# Interface mutations in an antibody Fv against a Prevotella protein

The target is the phage integrase SAM-like domain-containing protein from Prevotella.

Target sequence: MSTTFKAVVYAHHKKADGTYNVKIRVTHNRQRRHIATNIFVTKEELTRGLKIKSAKVNDLLKKEITKYQEITATIPTAKASCMGVAEVVEYISNYERTHSVFNLDFIEFSRQITDEYIKAGRVGTAKSYECTIKALVRWLKREHLYINEIMVQFLTDFYLWINFYLCGIKHN

Starting Fv, with the heavy chain (HC) and light chain (LC) each numbered sequentially: VH: QITLKESGPTLVKPTQTLTLTCTFSGFSLTTEGVGISWIRQPPGKALEWLALIYYNDAKVNNPSLKSRLTVTKDTSKNQVVLTMTNMDPVDTATYYCARLNPGDLLDYWGQGTLVTVSS VL: DIQMTQSPSSLSTSVGDRVTITCRASQGVDNDLAWYQQKPGKAPKLLIYEAKFLQSGVASRFSGSGSGTDFTFTISSLQPEDVATYFCQQDDVLPWTFGQGTKLEIK

Predicted structure:
Amino acid sequence: MSTTFKAVVYAHHKKADGTYNVKIRVTHNRQRRHIATNIFVTKEELTRGLKIKSAKVNDLLKKEITKYQEITATIPTAKASCMGVAEVVEYISNYERTHSVFNLDFIEFSRQITDEYIKAGRVGTAKSYECTIKALVRWLKREHLYINEIMVQFLTDFYLWINFYLCGIKHN
Amino acid sequence: QITLKESGPTLVKPTQTLTLTCTFSGFSLTTEGVGISWIRQPPGKALEWLALIYYNDAKVNNPSLKSRLTVTKDTSKNQVVLTMTNMDPVDTATYYCARLNPGDLLDYWGQGTLVTVSS
Amino acid sequence: DIQMTQSPSSLSTSVGDRVTITCRASQGVDNDLAWYQQKPGKAPKLLIYEAKFLQSGVASRFSGSGSGTDFTFTISSLQPEDVATYFCQQDDVLPWTFGQGTKLEIK
């Protein structure tokens, strides 16, 4: 798959305040398109040839490019070979929108909710939540679970495990 | 169909000012990212980039010639004009205009016009 | 300014042969390297951009490779209509600069 990304500055992107908006140039399947960034550079941060010379800005742009490269790598190879550059850019945009939601630690948040129920005098409900959290942690063998890990297959696997676990626990 | 054509004098005397017009069709110089560039080629020598002008009137001249070059556009006429002052025999060349697409590539060129500078 | 140096300056070879032309930049230009074909009395025609991508309508026998400072242009099987001068150009840093050209002839 031959998709490339490069940070570029064009003379025609000069703003009224004298700064330049940095774009990320995307090349895919013989087509080029640009993604706007929120990064602006001053004339002092540019060479005469419009190359960005600030190490700090270049580091930020490298991180952004790495992110786009990682997102693009999630496209199946057969699908990517049939996509135009506009479809790649739209895929990146949609990916960022879908994954821009705060990536909440579900276990940490659930414990906070449990504590709030205890403070509100709802101890029975809190106990039920604590049992579920403990079972989840026991199954995962870790104390963190981010909400983007919770997919249909994840829930199915946990449901099957907890049924087995509960069948093994004696109510003696 | 995208086309570009250079027009202007074919013979210029030393010290005179050269004015060349690029007339194009099949695209508009109002499209974002689009531009026109001037390039010359002395007989038997490498191409030399001269100047560019974008849809929004942003301009860049080759620093080696920058005080001699002026580029203007008339979007309504689909024309770009290059003016080059103080011509010298070393400026004898074929002069081309070419389109800059939104990706900043010189994808369509005019046929060129030979300008000879001699006494 | 970035100096572009091509090798060889001229080349004579037979129809069907593989042709290789190199271009060296005096400093890195990433992948921002274009190849042009110019037939006698005609304007340059863009063949390859960003080192390796073929422009629309360009025959698949043309290819390019390389990055940074060292670039290669290849014709896999030379055809009679490929007689021309070939130029590289960097478009990474203004002013844009061109190689001196390689004149390709048959025989």

All structures and effects described here are computed predictions, and none rests on a binding measurement.

## The light-chain loops and their heavy-chain neighbours

The starting design is the first template, and the first mutant changes LC aspartate 32 to serine and LC leucine 54 to valine. LC Asp32 forms salt bridges with target Lys6 and Arg25, whereas LC Leu54 only grazes target Arg30. Predicted affinity falls, and no reliable bound structure emerges. Loss of negative charge beside basic residues is a plausible cause, although the two mutations are not separated.

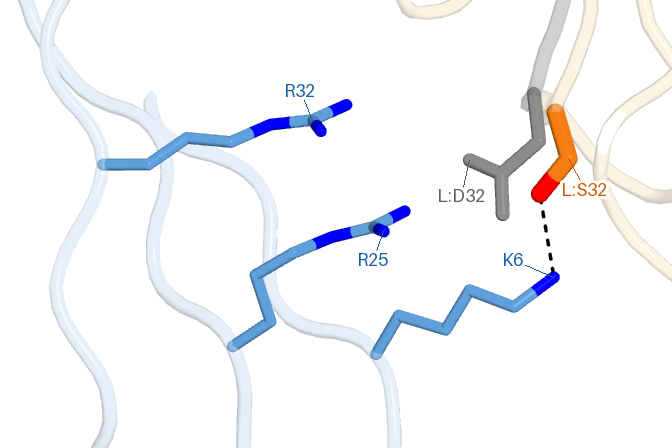
LC aspartate 32 to serine near target Lys6, Arg25 and Arg32, with the old side chain gray, the new one orange and target residues blue. Each close-up shows one of several predicted models, with close polar atoms joined by dashes; a bond that most other predictions lack is treated as absent in the text.

The next mutant combines HC valine 60 to tyrosine, HC glycine 103 to aspartate and LC lysine 52 to serine. In the template, HC Val60 brushes target Ala11, the HC Gly103 backbone hydrogen-bonds to target Arg32, and LC Lys52 hydrogen-bonds to target Ser2. The combination is predicted to destabilize the complex. Its binding geometry is too uncertain to show which mutation is responsible.

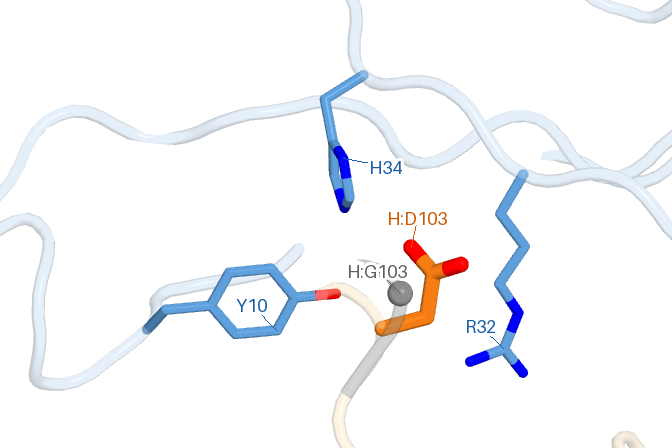
HC glycine 103 to aspartate, with target Tyr10, Arg32 and His34.

Changing LC aspartate 32 to glutamate lengthens the side chain that pairs with target Lys6 and Arg25. Predicted affinity is essentially unchanged, and the template stays. The glutamate keeps the salt bridge to target Arg25 and still lies against Lys6, though without bridging to it. The site appears to accept either acid.

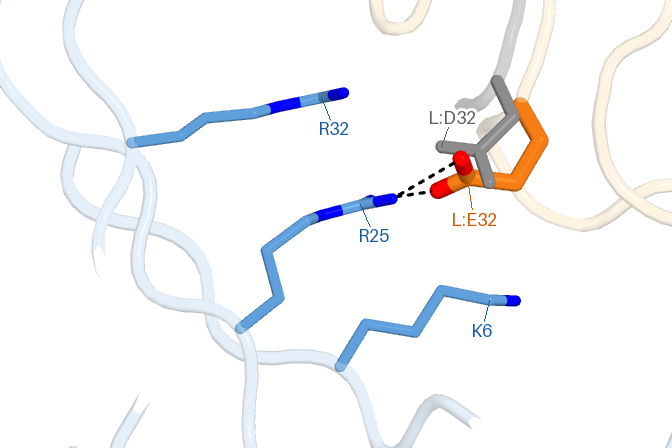
LC aspartate 32 to glutamate, with target Lys6, Arg25 and Arg32.

## Contacts around target His12, Arg30 and Arg32

HC tyrosine 54 to isoleucine, HC asparagine 56 to serine and LC phenylalanine 53 to tyrosine are introduced together. Both original HC residues rest against target His12, with HC Asn56 also hydrogen-bonding to its backbone, while LC Phe53 covers target Thr27. Predicted affinity falls, and the Fv cannot be placed with confidence. The smaller HC side chains may enclose the histidine less well, but the added LC hydroxyl could also contribute.

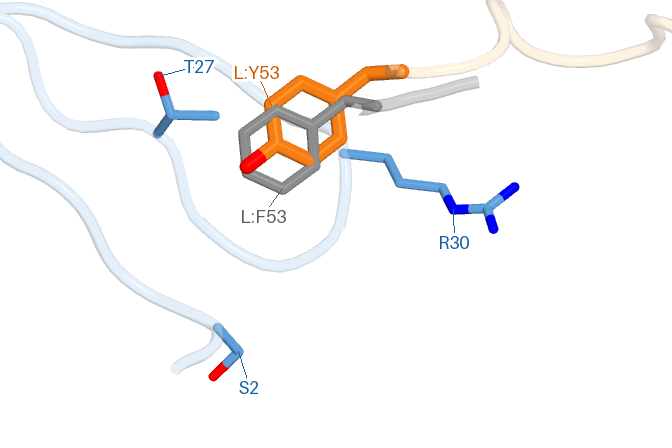
LC phenylalanine 53 to tyrosine, with target Ser2, Thr27 and Arg30.

A single framework mutation follows, LC tyrosine 49 to asparagine. The tyrosine lies along target Arg30 and hydrogen-bonds to its backbone. This change is predicted to destabilize the complex and leaves no dependable model of the contacts. Asparagine can form hydrogen bonds, but it is probably too short to span the same distance.

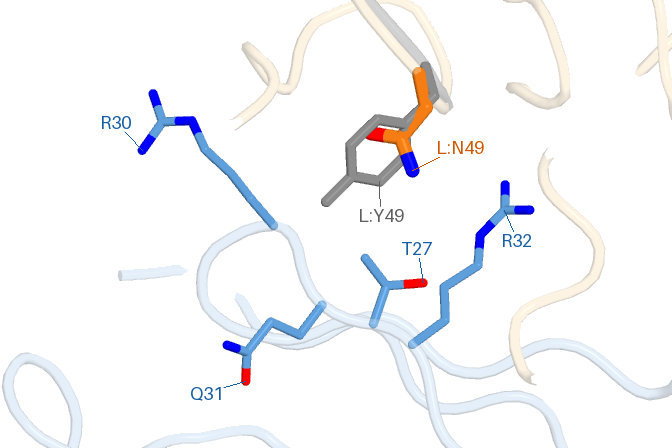
LC tyrosine 49 to asparagine, with target Thr27, Arg30, Gln31 and Arg32.

Another mutant carries HC tyrosine 54 to tryptophan, HC leucine 105 to glutamate and LC glutamate 50 to methionine. HC Tyr54 contacts target His12, and HC Leu105 contacts target Arg32. LC Glu50 forms salt bridges with target Arg25 and Arg32 and hydrogen bonds with target Thr4 and Thr27. The result is a fall in predicted affinity, with the binding mode unresolved. Methionine cannot reproduce the polar network of the glutamate, which offers a likely, though unisolated, explanation.

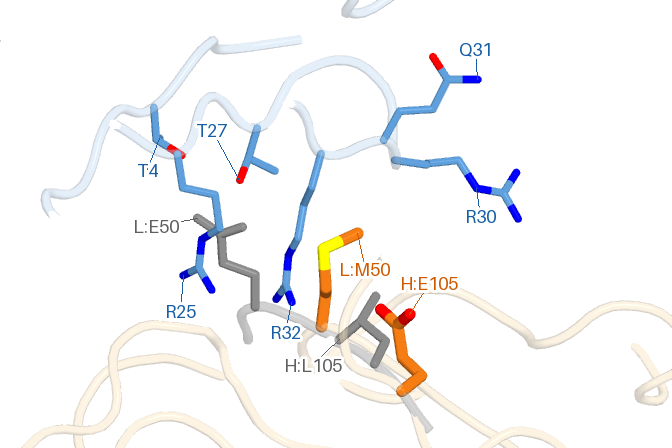
LC glutamate 50 to methionine and HC leucine 105 to glutamate, with target residues including Thr4, Arg25, Thr27 and Arg32.

HC alanine 58 to tyrosine is then combined with HC proline 102 to isoleucine and HC glycine 103 to aspartate. The alanine sits against target Ala11 and His12, the proline skims target His34, and the glycine backbone bonds to target Arg32. Predicted affinity falls, so the starting design remains the template. All three replacements add bulk and might crowd the interface, but there is no trustworthy structure to confirm this.

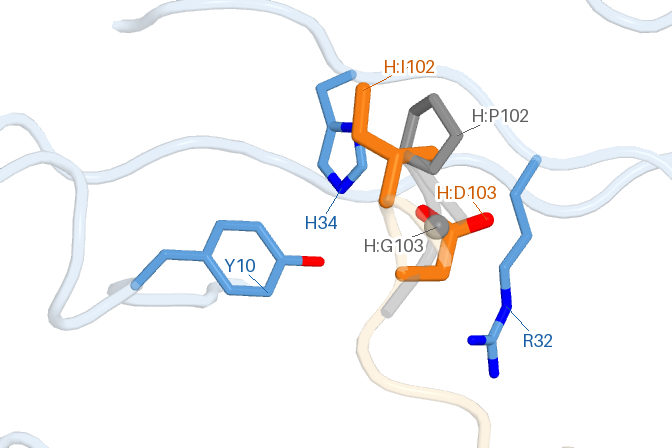
HC glycine 103 to aspartate and HC proline 102 to isoleucine, with target Tyr10, Arg32 and His34.

## Charged positions in the light chain

LC aspartate 32 to glutamate is now paired with LC valine 93 to aspartate. The original aspartate bridges to target Lys6 and Arg25, and the valine, in CDR-L3, leans on target Lys51. Predicted affinity rises sharply, and this mutant becomes the template.

LC Glu32 behaves as before, while LC Asp93 keeps the contact with target Lys51 and adds a hydrogen bond to target Thr47. Elsewhere, HC Asp104 gains a hydrogen bond to target Tyr10, and LC Tyr49 replaces HC Leu105 against target Arg32. LC Asp30 loses its salt bridge to target Lys51, and LC Glu50 its packing against target Thr27. Because the glutamate alone is neutral in effect, the gain probably comes from LC Asp93 or from the pairing. An acid plausibly suits this basic target loop better than valine does.

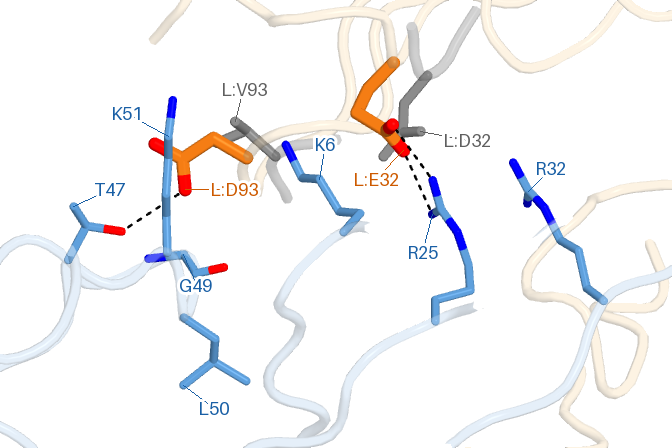
LC aspartate 32 to glutamate and LC valine 93 to aspartate, with target residues including Lys6, Arg25, Thr47 and Lys51.

On this template, LC lysine 52 to alanine shortens a side chain that now makes only marginal contact with target Ser2. The mutation is predicted to destabilize the complex severely, and no convincing bound arrangement is found. So faint a contact does not explain so large an effect.

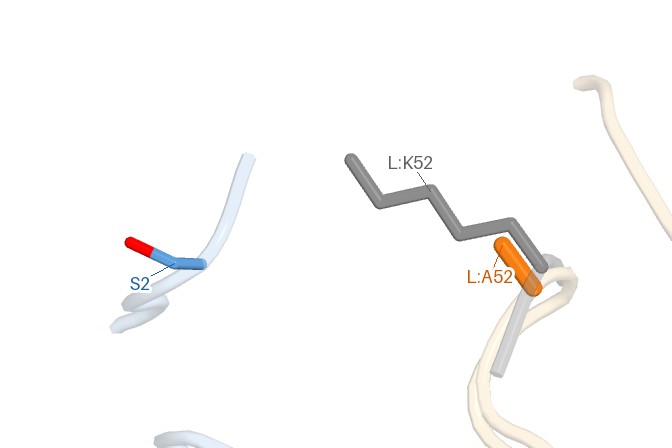
LC lysine 52 to alanine, with target Ser2.

## CDR-H3 and the surrounding loops

The next mutant changes HC proline 102 to glycine, HC aspartate 104 to threonine and LC lysine 52 to serine. The proline and lysine scarcely reach target His34 and Ser2, respectively, while the aspartate both contacts and hydrogen-bonds to target Tyr10. Together the mutations are predicted to stabilize the complex, and all three are carried forward.

Target Arg32 now hydrogen-bonds to HC Thr104 and the HC Gly102 backbone instead of HC Gly103, and lies against HC Leu105 instead of LC Tyr49. The threonine stays against target Tyr10, and LC Ser52 has no persistent partner. HC Glu32 gains a salt bridge to target Lys23 and LC Glu50 regains its packing with target Thr27, while LC Asp92 loses its packing with target Lys51. A more flexible CDR-H3 may settle better around the arginine, though this mutant alone cannot assign credit.

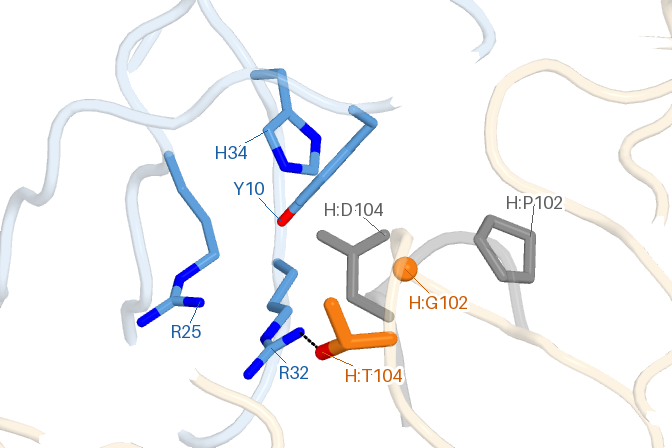
HC aspartate 104 to threonine and HC proline 102 to glycine, with target Tyr10, Arg25, Arg32 and His34.

HC glycine 103 to serine is tested alongside LC aspartate 93 to asparagine. In the current template the glycine lightly touches target Tyr10, and the aspartate rests on target Lys51. Predicted affinity falls, and the template is retained. HC Ser103 packs against target Tyr10 and hydrogen-bonds to target His12, and LC Asn93 still meets target Lys51, so the contacts do not account for the decline. Loss of the negative charge or of glycine's flexibility might outweigh the additions.

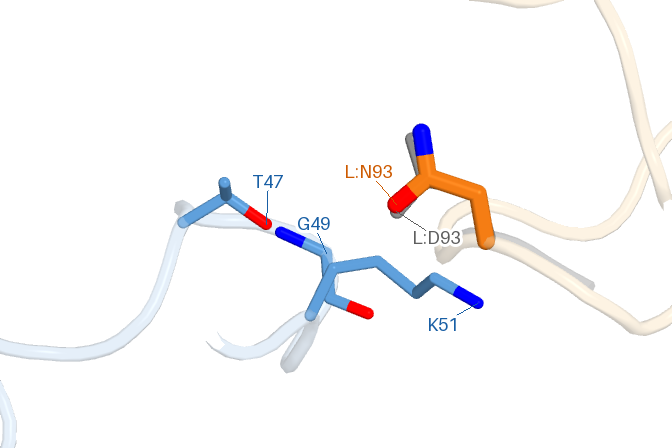
LC aspartate 93 to asparagine, with target Thr47, Gly49 and Lys51.

A further mutant brings together HC glutamate 32 to tyrosine, HC glycine 102 to glutamine and LC tyrosine 49 to aspartate. The original residues supply, respectively, the salt bridge to target Lys23, a backbone hydrogen bond to target Arg32, and packing and hydrogen bonding at target Arg30. This set is predicted to destabilize the complex and is not kept.

HC Tyr32 contacts target His12 and hydrogen-bonds to target Lys23, while HC Gln102 keeps the backbone bond and lies against target Arg32. Salt bridges form from LC Asp49 to target Arg32 and from LC Glu32 to target Lys6. These gains may fail to offset the lost charge pair at target Lys23, the lost hold on target Arg30 or a stiffer loop.

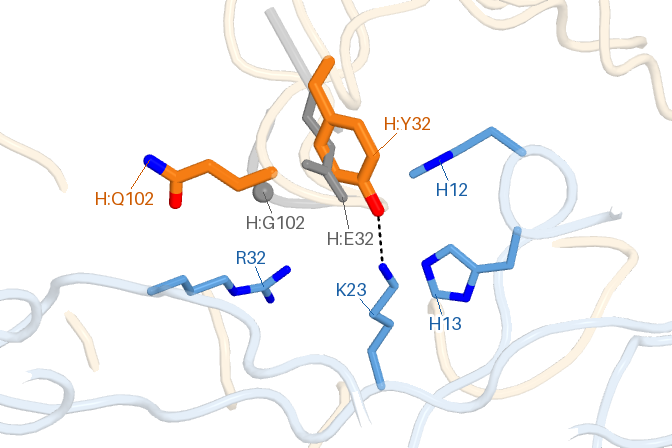
HC glycine 102 to glutamine and HC glutamate 32 to tyrosine, with target His12, His13, Lys23 and Arg32.

## CDR-L2 and the heavy-chain loops

LC phenylalanine 53 to isoleucine replaces the ring that covers target Thr27 with a branched aliphatic group. Predicted affinity rises, and the mutant becomes the template. The isoleucine lies against target Arg30, where LC Tyr49 gives up its packing but keeps its hydrogen bond. The smaller hydrophobe may fit better along the nonpolar stem of the arginine.

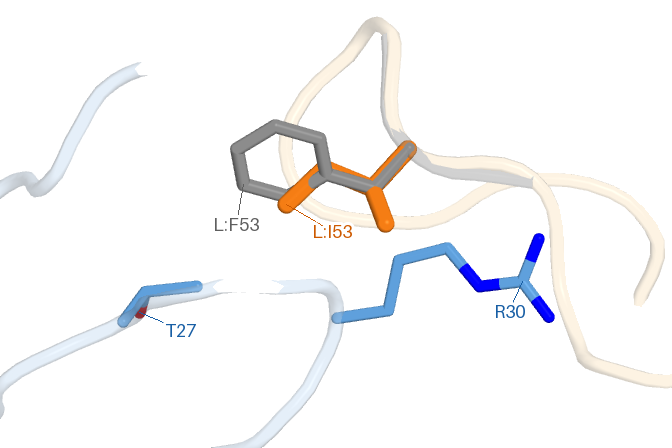
LC phenylalanine 53 to isoleucine, with target Thr27 and Arg30.

Next come HC alanine 58 to valine, HC glycine 102 to threonine and HC threonine 104 to asparagine. HC Ala58 adjoins target Ala11 and His12, HC Gly102 and Thr104 bond to target Arg32, and HC Thr104 also contacts target Tyr10. The template stays, because predicted affinity falls.

HC Val58 keeps the contacts of the alanine, but HC Asn56 parts from target His12 and HC Tyr54 from target Ala11. HC positions 102 and 104 lose their bonds to target Arg32, which returns to the HC Gly103 backbone. Branched side chains at either small position may displace their neighbours.

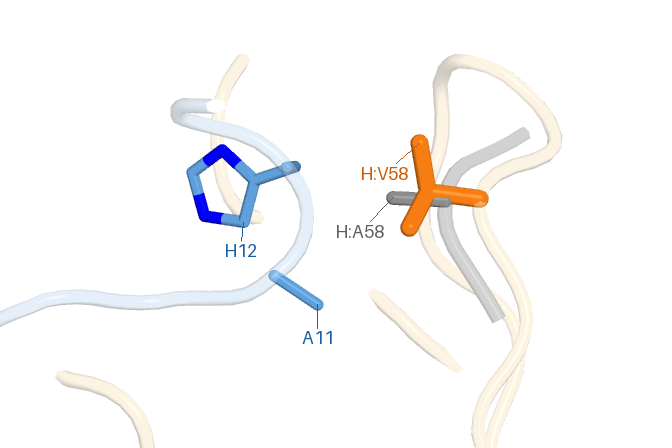
HC alanine 58 to valine, with target Ala11 and His12.

HC threonine 104 to asparagine is then examined alone, altering the residue that meets target Tyr10 and Arg32. Predicted affinity holds about level, and threonine is retained. Asparagine reproduces both the packing and the hydrogen bond, which suggests that the preceding loss involves HC Val58 or Thr102.

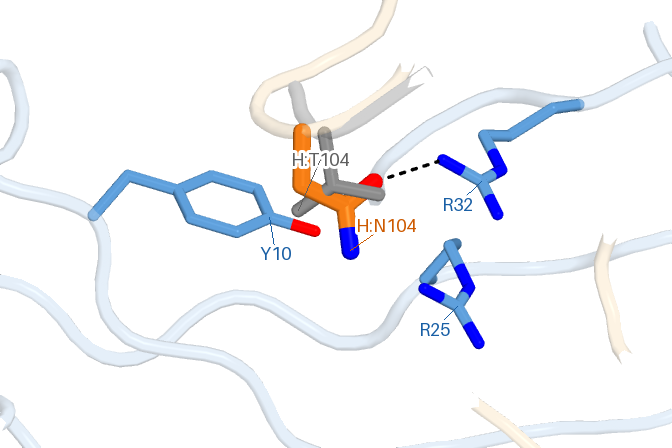
HC threonine 104 to asparagine, with target Tyr10, Arg25 and Arg32.

HC glycine 102 to proline restores the starting residue where the backbone now bonds to target Arg32. This reversion is predicted to destabilize the complex strongly and is not kept. Proline lies against the arginine without the backbone bond, HC Thr104 also loses its bond to that residue, and LC Leu94 separates from target Leu50. The rigid ring probably prevents the loop conformation that glycine allows.

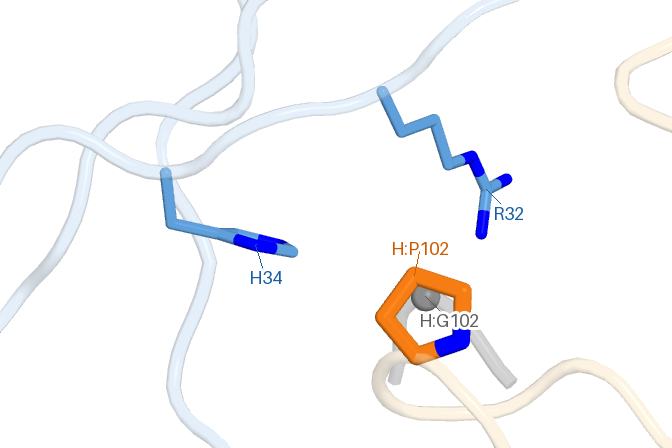
HC glycine 102 to proline, with target Arg32 and His34.

LC serine 52 to lysine restores the starting residue at a position with no lasting target contact. Predicted affinity is about the same, and serine stays. The lysine likewise finds no stable partner, consistent with a position at the margin of the interface.

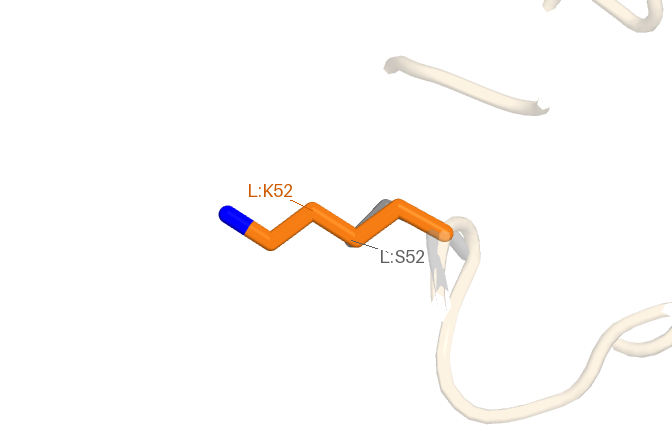
LC serine 52 to lysine, with no target residue near enough to be drawn.

## The interface as a whole

The best design is the template established by LC phenylalanine 53 to isoleucine. It differs from the start at HC Gly102 and Thr104 and at LC Glu32, Ser52, Ile53 and Asp93. Its predicted affinity is far higher, and its interface is modelled with confidence.

Final sequence: VH: QITLKESGPTLVKPTQTLTLTCTFSGFSLTTEGVGISWIRQPPGKALEWLALIYYNDAKVNNPSLKSRLTVTKDTSKNQVVLTMTNMDPVDTATYYCARLNGGTLLDYWGQGTLVTVSS VL: DIQMTQSPSSLSTSVGDRVTITCRASQGVDNELAWYQQKPGKAPKLLIYEASILQSGVASRFSGSGSGTDFTFTISSLQPEDVATYFCQQDDDLPWTFGQGTKLEIK

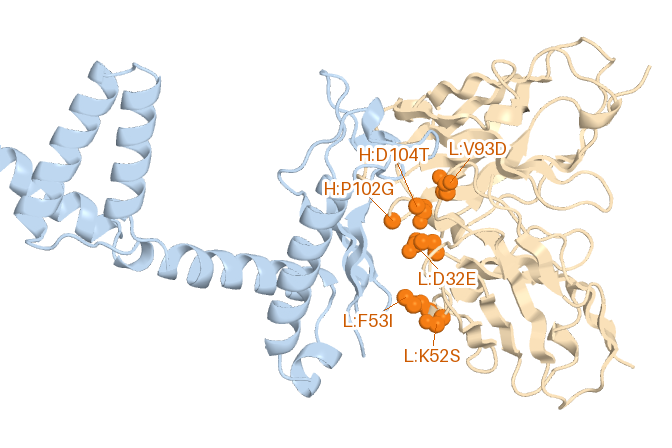
The final complex, with the target pale blue, the binder pale orange and side chains that differ from the start as orange spheres.

The predictions favor a binder that meets this basic surface with acidic side chains. LC Asp30, Glu32, Glu50 and Asp92 collectively pair with target Lys6, Arg25, Arg32 and Lys51, while HC Glu32 pairs with target Lys23. Either acid serves at LC position 32 in the starting background, and aspartate is favored at LC position 93 alongside LC Glu32.

Around target Arg32 and Tyr10, the preference is for glycine at HC position 102 and a small polar residue, threonine or asparagine, at HC position 104, with HC Leu105 providing packing. Target Arg30 is best matched by the reach of LC Tyr49 and the aliphatic surface of LC Ile53. HC Tyr54, Tyr55, Asn56 and Ala58 surround target His12, although their individual contributions are not isolated.

The clearest changes to avoid are proline at HC position 102, asparagine at LC position 49 and, for unexplained reasons, alanine at LC position 52. Less directly, the combined mutants argue against removing interface acids or enlarging HC Ala58, Gly102 and Gly103, even where a larger residue adds modelled contacts.